Reading the interface of a minibinder against FliW

The target is FliW, a flagellar assembly factor from Alphaproteobacteria. Its site combines strands and loops, with exposed backbone and hydrophobic side chains set among polar ones.

Target sequence: MKDNNKTRQDTPMVDVAESLKIYEFPTGVPGFPDLKKFYIQKLKDGFYDPLKLMVSVDNPAISFILYPHVNGESLFDKESLCDFAKAYDREQNDVDIYSVVTVREPNGHLHLTTNLKAPIVLDPNCQKGWQHILTSKDSDLAFPLEGLSENFQKVRAQNHS

The starting binder, 89 residues long: GKKRIRLTKKEMKILKKQLKLLLKARKANIFFNPSDFGFGNYSDSPEARKLIEAAYKSWKEVEKKYPKVYEAVLAILAANDKKLIDKIL

A model of the two together, with the target as the first chain:
């Protein structure tokens, strides 16, 4: 067994930002049974604000684009947001609520939708998360995000063409 | 704030390789979502799937054998600082 890679006198250092919040999903995320730990970050250094990226710690190649639901900027009404929090014994202000964004490219044009039947509820105080499955028939699986679709197309062309 | 992680030259080489693999796989996945149900940025492209599988296999090896590299890569990805990533790579 070779042990020549330790005790080096010229050891490089990596300075990184701390404050990594890793959320644990006790009941997992549907379709990804091996993925239970995630962190949240800005999508493309904030170029796609307000969207976030939820990255799997278990496999950081897998991620989910999240649309945040905050006061005045939510596709859910306030009563629904409160109900999502109450389902996990929280007040609305104690949780961050998101919905997963799907990116499709019919005919070469980006089309973003968000899944309003399965909001994600994150408690940043205890670092727990849940994907809350709604039973209501009125929730939309693919609610269009038209303004963001246009912005995605523009930013993608500018940064990676 | 900031976290300092000291790595050997060998560990730094492994970090750079792992970071490149993850970023390449993530880029191939994030804007190409074959699922109609919207539960993930998972691509049905055979090329993207190969990148994700390779990155995952390498990631599990790093987690097992190089815990300092594992911690550093997670911290770098979570910081989401393009200038830091460019400086490292």
């Amino acid at each position: 067994m070779k042990d020549n890679n330790k005790t080096r006198q010229d050891t490089p250092m990596v300075d990184v930002a701390e404050s990594l919040k890793i959320y644990e999903f006790p009941t997992g995320v549907p379709g990804f049974p091996d993925l239970k730990k995630f962190y949240i970050q800005k999508l493309k250094d904030g170029f796609y604000d307000p969207l976030k990226l939820m990255v799997s710690v278990d496999n950081p190649a897998i991620s989910f684009i999240l649309y945040p639901h905050v006061n005045g900027e939510s596709l859910f009404d306030k009563e629904s947001l409160c109900d999502f929090a109450k389902a996990y014994d929280r007040e609305q202000n104690d949780v961050d609520i998101y919905s997963v964004v799907t990116v499709r490219e019919p005919n070469g044009h980006l089309h973003l939708t968000t899944n309003l039947k399965a909001p994600i509820v994150l408690d940043p105080n205890c670092q727990k998360g849940w994907q809350h499955i709604l039973t209501s028939k009125d929730s939309d699986l693919a609610f269009p995000l038209e303004g963001l679709s246009e912005n995605f197309q523009k930013v993608r062309a500018q940064n990676h063409s | 704030g900031k976290k300092r992680i000291r790595l050997t030259k060998k560990e730094m080489k492994i970090l750079k390789k792992q970071l490149k693999l993850l970023l390449k796989a993530r880029k191939a996945n994030i804007f190409f979502n074959p699922s109609d149900f919207g539960f993930g940025n998972y691509s049905d492209s055979p090329e993207a799937r190969k990148l994700i599988e390779a990155a995952y296999k390498s990631w599990k090896e790093v987690e097992k054998k190089y815990p300092k590299v594992y911690e550093a890569v997670l911290a770098i990805l979570a910081a989401n600082d393009k200038k830091l990533i460019d400086k490292i790579l």

Every structure and outcome here is computed, with binding judged from predicted complexes rather than measured.

At the outset, the binder's first strand pairs with the backbone of target Pro12 to Glu18, while its helices rest against target Leu20, Tyr39 and the loop from Val57 to Ala61. Each candidate carries substitutions in the binder and is compared with the parent sequence, meaning the best design so far.

Binder Phe31, in a loop, grazes target Val103; Ile52, in the second helix, meets target Ala61; Ala78, in the third, meets target Leu20 and Tyr39. If we introduce F31Y, I52V and A78Y, does predicted binding go down? No, it goes up, and this becomes the parent sequence. Tyr31 still only grazes, Val52 adds target Ile62, and Tyr78 adds target Ala17 and a backbone hydrogen bond to target Gln41. The ring plausibly covers surface that alanine leaves bare, though the three substitutions share the credit.

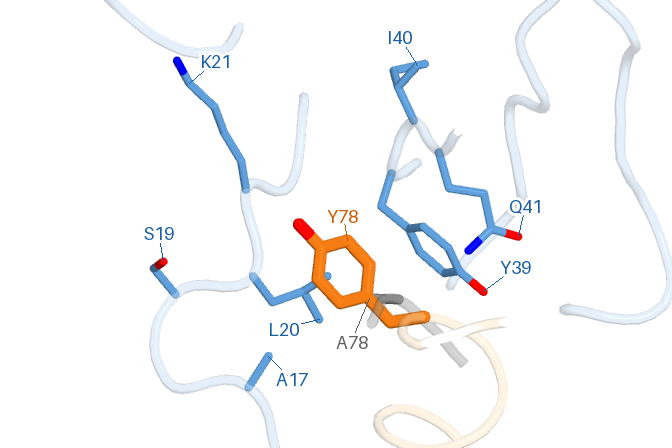
A78Y, with the old side chain gray, the new one orange, and target residues including Ala17, Leu20, Tyr39 and Gln41 blue. Only one of the repeated predictions is pictured each time, with dashes for its possible hydrogen bonds; only those that persist from model to model count as bonds in the text.

Binder Arg4, on the strand, touches target Met13 and forms a salt bridge with target Asp15; Phe37 and Ala79 have no lasting contacts. Do R4E, F37A and A79P give FliW a stronger partner? No, a far weaker one is predicted. Glu4 keeps Met13 but sets a negative charge beside Asp15, Ala37 brushes target Gly31, and Pro79 makes no contact. Repulsion is a likely cause, although proline may also strain the third helix.

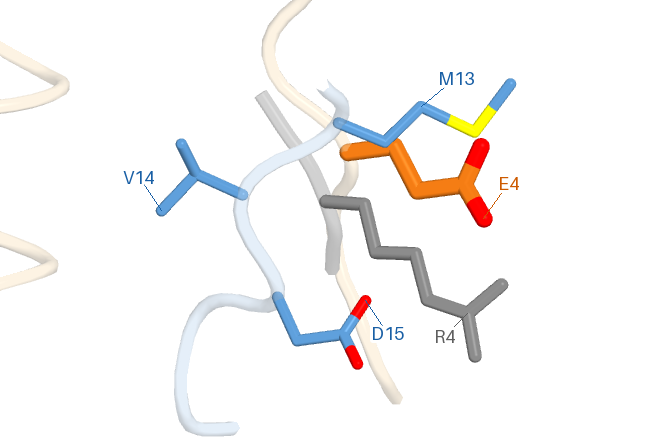
R4E beside target Met13, Val14 and Asp15.

Binder Gly1 hydrogen-bonds to the backbone of target Glu18. In the binder's long loop, Gly40 is free and Tyr42 lies against target Phe32 and Ile62. Is it true that G1K, G40D and Y42F would impair recognition? Not true; predicted recognition stays about steady, and the parent sequence stays too. Lys1 and Phe42 lose those contacts, Asp40 skims target Pro30, and binder Lys2 gains target Val16. The lost contacts seem dispensable, or else compensated.

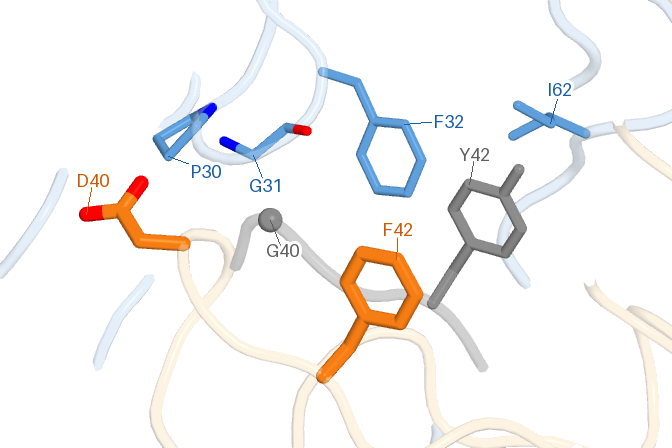
G40D and Y42F near target Pro30, Gly31, Phe32 and Ile62.

Binder Arg26, in the first helix, touches target Val55 and Ala61 and hydrogen-bonds to the backbone of target Pro60. Phe37 is free, and Tyr42 meets target Phe32 and Ile62. Is there any binding penalty from R26P, F37L and Y42E? Yes, a predicted penalty. The binder shifts, Pro26 hardly reaches Ala61, and Leu37 and Glu42 make no lasting contact. Proline lacks arginine's reach and disrupts helices, making it a reasonable suspect.

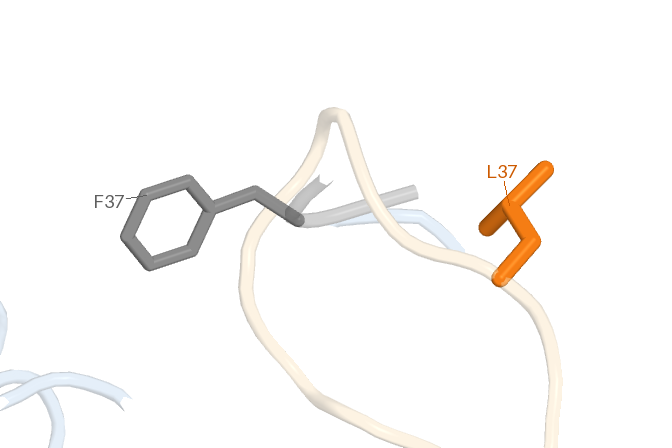
F37L, with the old binder laid onto the new pose and no target residue close enough to draw.

On the strand, binder Ile5 pairs with the backbone of target Val14 and touches Val16, while binder Arg6 touches target Met13 and hydrogen-bonds to Gln9. Do I5M and R6Q make the binder stickier? No, it is modelled as about equally sticky. The pose moves and the Gln9 bond disappears, but Met5 and Gln6 keep their other contacts. Backbone pairing can plausibly accommodate either pair of side chains.

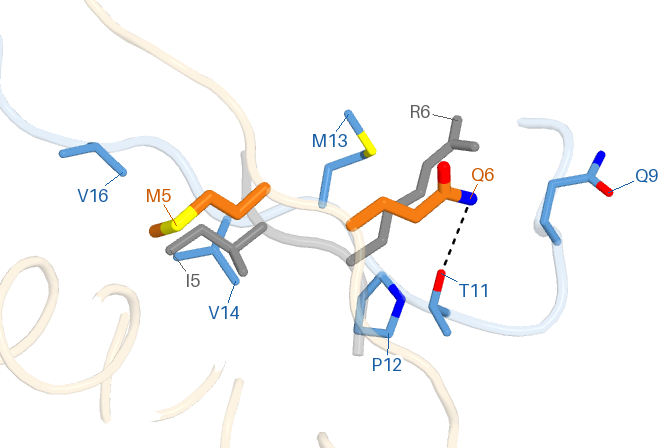
I5M and R6Q along target Gln9, Met13, Val14 and Val16.

Binder Lys9, in the first helix, just reaches target Asp10, and the loop residue Ser35 is free. What do K9H and S35N do to binding? They leave predicted binding essentially unchanged. His9 is equally marginal, while Asn35 touches target Gly31 and hydrogen-bonds to the backbone of target Pro30. An exposed hydrogen bond may gain little over one made with water.

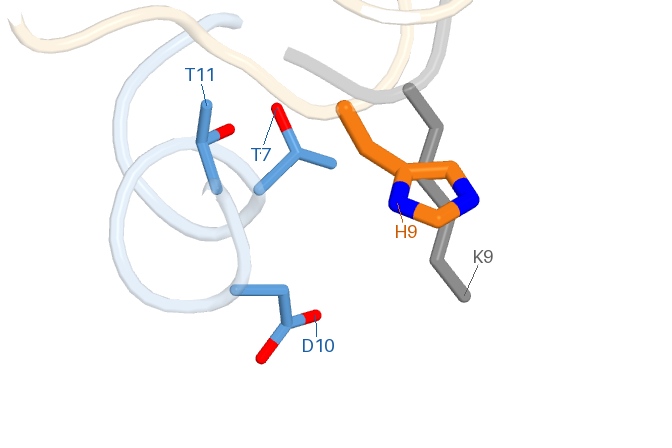
K9H near target Thr7, Asp10 and Thr11.

Among the binder's loop residues, Thr8 brushes target Thr11, while Asn33 and Gly40 are free. If we introduce T8W, N33F and G40F, does predicted binding drop? No, it roughly holds. Trp8 meets target Asn5 and Lys6, Phe40 meets target Phe32 and Phe64, and Phe33 finds no partner. Binder Tyr78 trades its bond to target Gln41 for one to target Lys21. The added aromatic contacts bring no clear benefit.

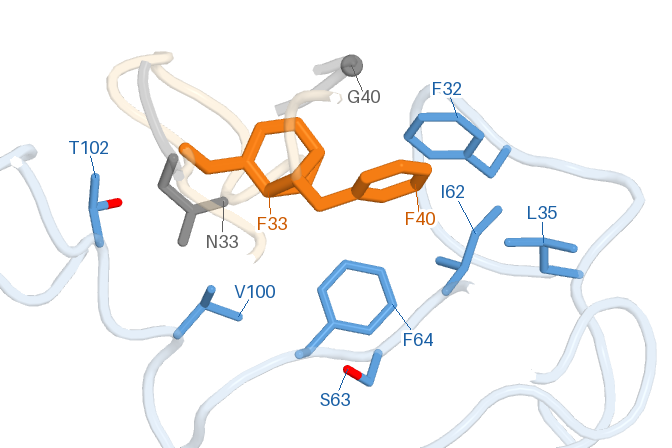
G40F and N33F near target Phe32, Ile62, Phe64 and Thr102, with the old binder laid onto the new pose.

Binder Ser35 is free, and Ala75, in the third helix, touches target Val16. Do S35G and A75K give FliW a stronger partner? Yes, a stronger one is predicted, and it becomes the parent sequence. Gly35 stays free, while Lys75 adds packing and a backbone hydrogen bond with target Ala17. Binder Leu7 and Met12 gain target Val14, though a few contacts elsewhere lapse. Lysine's long aliphatic stem may suit this strand, but glycine could contribute too.

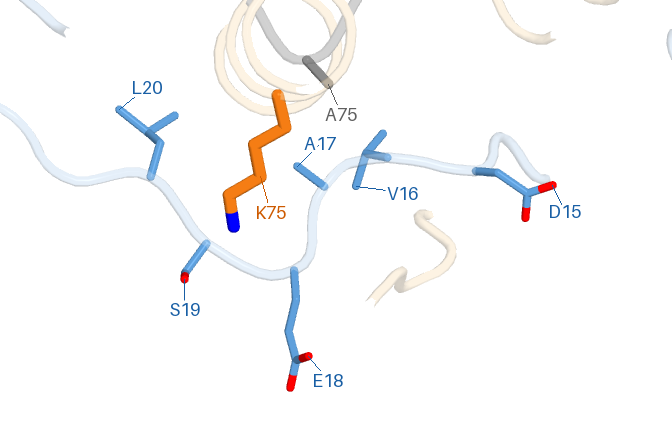
A75K beside target Val16, Ala17 and Glu18.

Binder Pro34, in the long loop, rests on target Thr102; Tyr78 covers target Leu20 and Tyr39 and bonds to target Gln41. Would P34G and Y78A impair recognition? Yes, predicted recognition is impaired. Gly34 lets go, and Ala78 retains only Tyr39. Binder Arg26 also loses a hydrogen bond to that tyrosine. Removing the ring probably leaves this patch underfilled, though the loop changes as well.

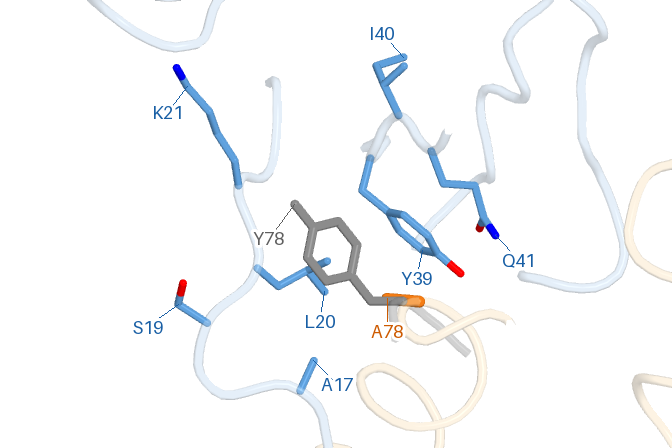
Y78A facing target Leu20, Tyr39 and Gln41.

Binder Phe37 now grazes target Gly31, and Tyr78 holds target Leu20, Tyr39 and Gln41. Is there a penalty from F37M and Y78A? Yes, the model predicts one. Met37 has no lasting contact; Ala78 touches Leu20 and Tyr39 but loses the Gln41 bond. The salt bridge from binder Arg4 to target Asp15 goes, while one forms from binder Asp36 to target Arg104. Two setbacks sharing Y78A strengthen the case for tyrosine.

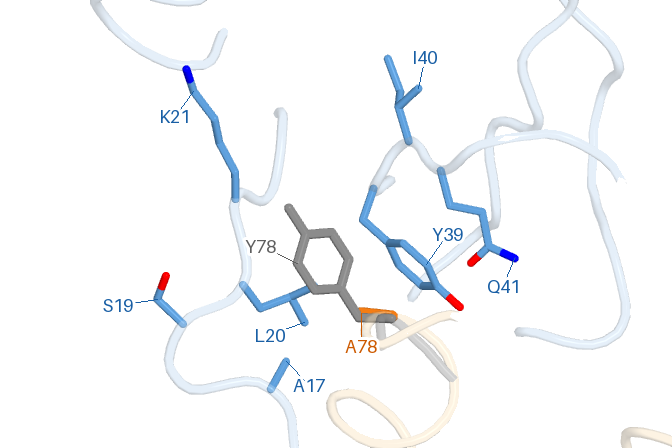
Y78A near target Ala17, Leu20, Tyr39 and Gln41.

Binder Trp59, in the second helix, lies on target Pro60 and hydrogen-bonds to the backbone of target Val57. Lys75 holds target Val16 and Ala17, and Tyr78 target Leu20, Tyr39 and Gln41. Do W59Y, K75A and Y78A make the binder stickier? No, it is predicted to be much less sticky. Tyr59 keeps Pro60 but loses the bond, and Ala75 loses Ala17, although Ala78 keeps its partners. Trimming all three side chains probably loosens the fit in several places at once.

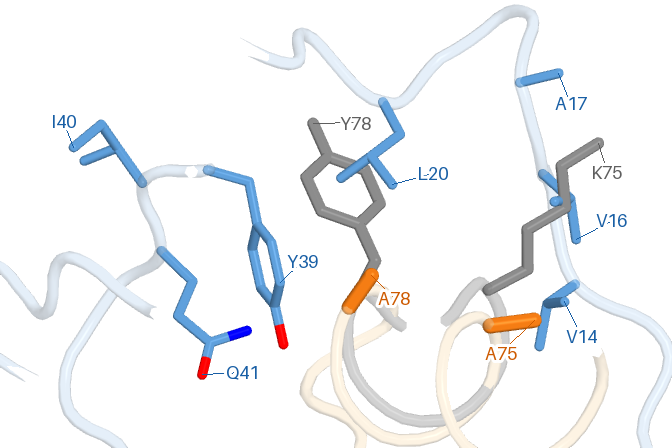
Y78A and K75A near target Val16, Ala17, Leu20, Tyr39 and Gln41.

Binder Lys2, on the strand, skims target Val16 and Glu18; binder Phe32 skims target Val103, and Pro34 rests on target Thr102. What do K2I, F32K and P34G do? They leave predicted binding about where it was. Ile2 settles against target Asp15 and Val16, while Lys32 and Gly34 touch only lightly. Since P34G is tolerated here, Y78A looks the likelier cause of their earlier joint setback.

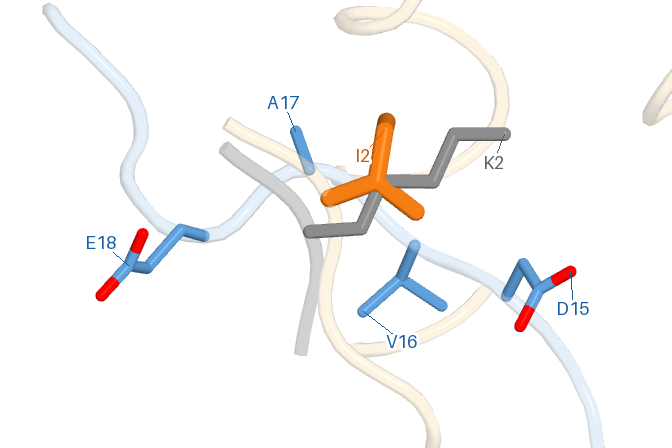
K2I beside target Asp15, Val16 and Glu18.

Binder Lys2 lightly touches target Val16 and Glu18, and Asp36, in the long loop, is free. If we introduce K2I and D36G, does predicted binding fall? No, it stays about level. Ile2 again meets target Asp15 and Val16, and Gly36 brushes target Thr102. Binder Lys3 swaps its packing from target Val16 to Glu18, and binder Met12 loses target Val14, so gains and losses may cancel.

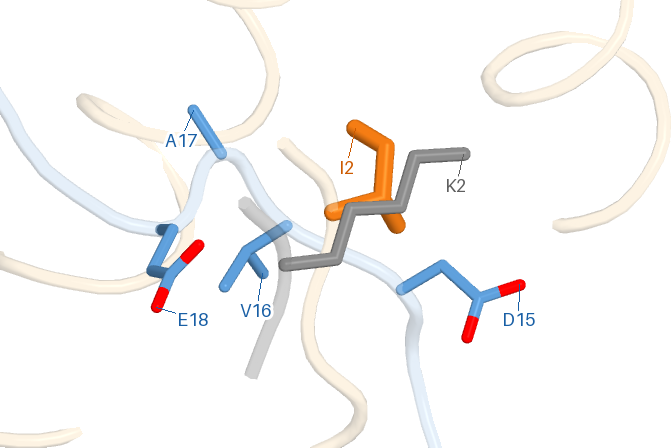
K2I along the target segment from Asp15 to Glu18.

Binder Tyr31 rests on target Val103. In the third helix, Ile76 touches target Val16, and Leu77 bonds through its backbone to target Gln41. Do Y31F, I76L and L77N give FliW a stronger partner? No, a weaker one is predicted. Phe31 moves to target Lys44 and Phe152, Leu76 adds target Val14, and Asn77 adds a hydrogen bond to target Tyr39. However, binder Arg26 loses its own bond to Tyr39, and Lys75 its backbone bond to target Ala17. Polar asparagine may unsettle a position better served by leucine.

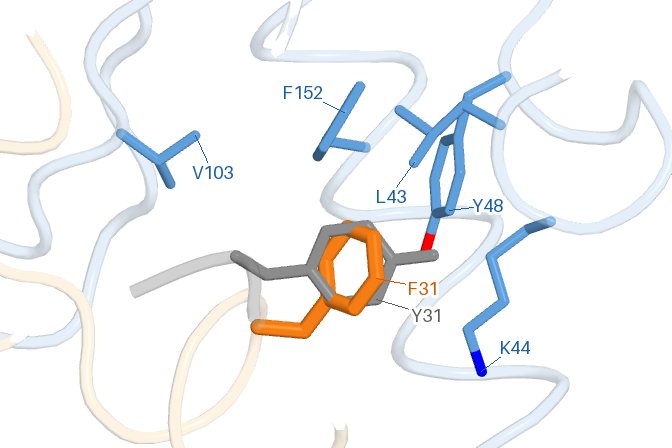
Y31F near target Lys44, Val103 and Phe152.

Binder Lys2 only grazes target Val16 and Glu18, and the loop residue Ile30 is free. Is it true that K2I and I30L would impair recognition? Not true; predicted recognition is much the same. Ile2 contacts target Asp15 and Val16, and Leu30 just reaches target Ile65 and Val103. With three different sets of companions, isoleucine at position 2 brings no evident advantage.

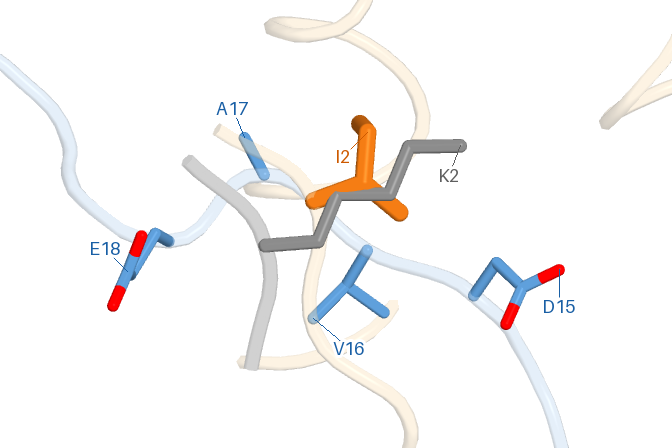
K2I with target Asp15, Val16, Ala17 and Glu18.

Binder Phe37 skims target Gly31, and Ala72, in the third helix, skims target Val14 and Val16. Is there any penalty from F37W and A72E? Yes, a computed penalty. Trp37 has no lasting contact, and Glu72 brushes target Pro12 and Val14. The binder shifts, and its Gly1 and Lys3 lose their backbone bonds to target Glu18 and Val16. A larger, charged residue beside the valines may disturb the strand pairing.

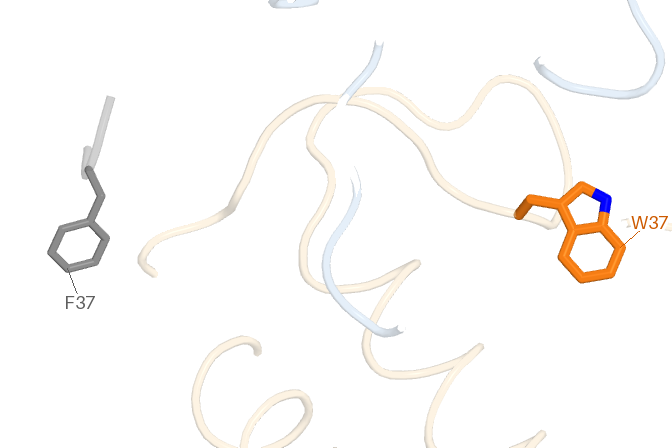
F37W, with the old binder laid onto the new pose and no target residue near enough to show.

Binder Ile5 and Leu7 pair with the backbone of target Val14 and Pro12 and touch Val16 and Val14, respectively; binder Leu77 bonds to target Gln41. Do I5K, L7Y and L77A make the binder stickier? No, far less sticky in the prediction. All three replacements keep those contacts, which therefore do not explain so large a drop. Elsewhere, binder Leu22 loses target Ala61, and Lys75 bonds differently to target Ala17. Poorer hydrophobic packing within the binder is one possibility.

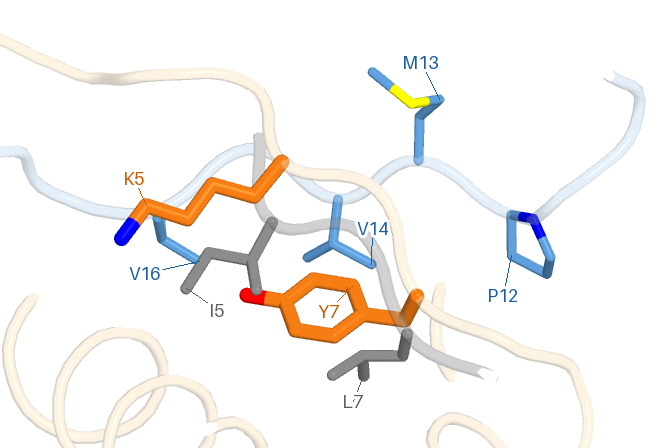
I5K and L7Y along target Pro12, Met13, Val14 and Val16.

Binder Leu74, in the third helix, sits against target Leu20 and Val57, and Leu84, in the fourth, against target Asp15. What do L74H and L84M do? They severely impair predicted binding. Both keep their partners, and His74 even hydrogen-bonds to the backbone of Val57. Yet binder Arg26 loses its hold on target Tyr39, Val55 and Pro60. A polar ring in this hydrophobic spot may displace the arginine, although L74H is not tested alone.

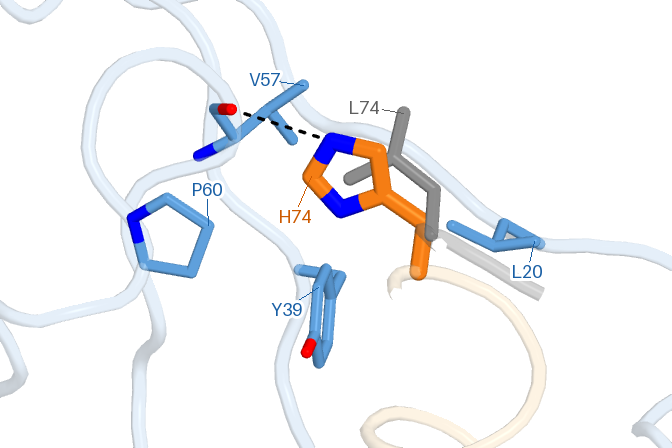
L74H among target Leu20, Tyr39, Val57 and Pro60.

The best design overall carries F31Y, S35G, I52V, A75K and A78Y. It is predicted to bind better than the starting binder, with a confidently modelled interface.

Its sequence: GKKRIRLTKKEMKILKKQLKLLLKARKANIYFNPGDFGFGNYSDSPEARKLVEAAYKSWKEVEKKYPKVYEAVLKILYANDKKLIDKIL

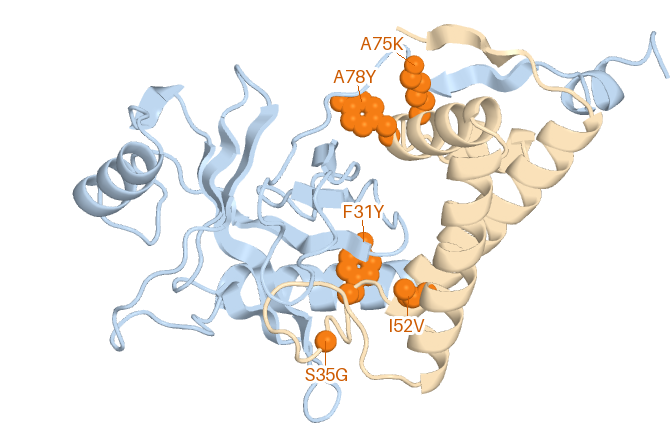
The whole final complex, with the target pale blue, the binder pale orange, and side chains that differ from the start as orange spheres.

What does FliW want from a binder? Remembering that substitutions always come in groups here, the predictions favor a strand paired with target Pro12 to Glu18, with positive Arg4 facing target Asp15 and aliphatic residues at binder positions 5 and 7. In the third helix, they favor hydrophobic Leu74 and Leu77, long Lys75 over target Val16 and Ala17, and aromatic Tyr78 over target Leu20 and Tyr39. Binder Arg26 and Trp59 supply reach and hydrogen bond donors for the target backbone at Pro60 and Val57.

The predictions disfavor negative charge at binder positions 4 and 72, proline in the helices, polar replacements for the third helix's leucines, and alanine at 78. Binder Phe37 is prudent to keep, since every candidate replacing it fares worse despite its scant contact. Extra contacts from position 2 or from loop positions 35 and 40 offer little predicted gain.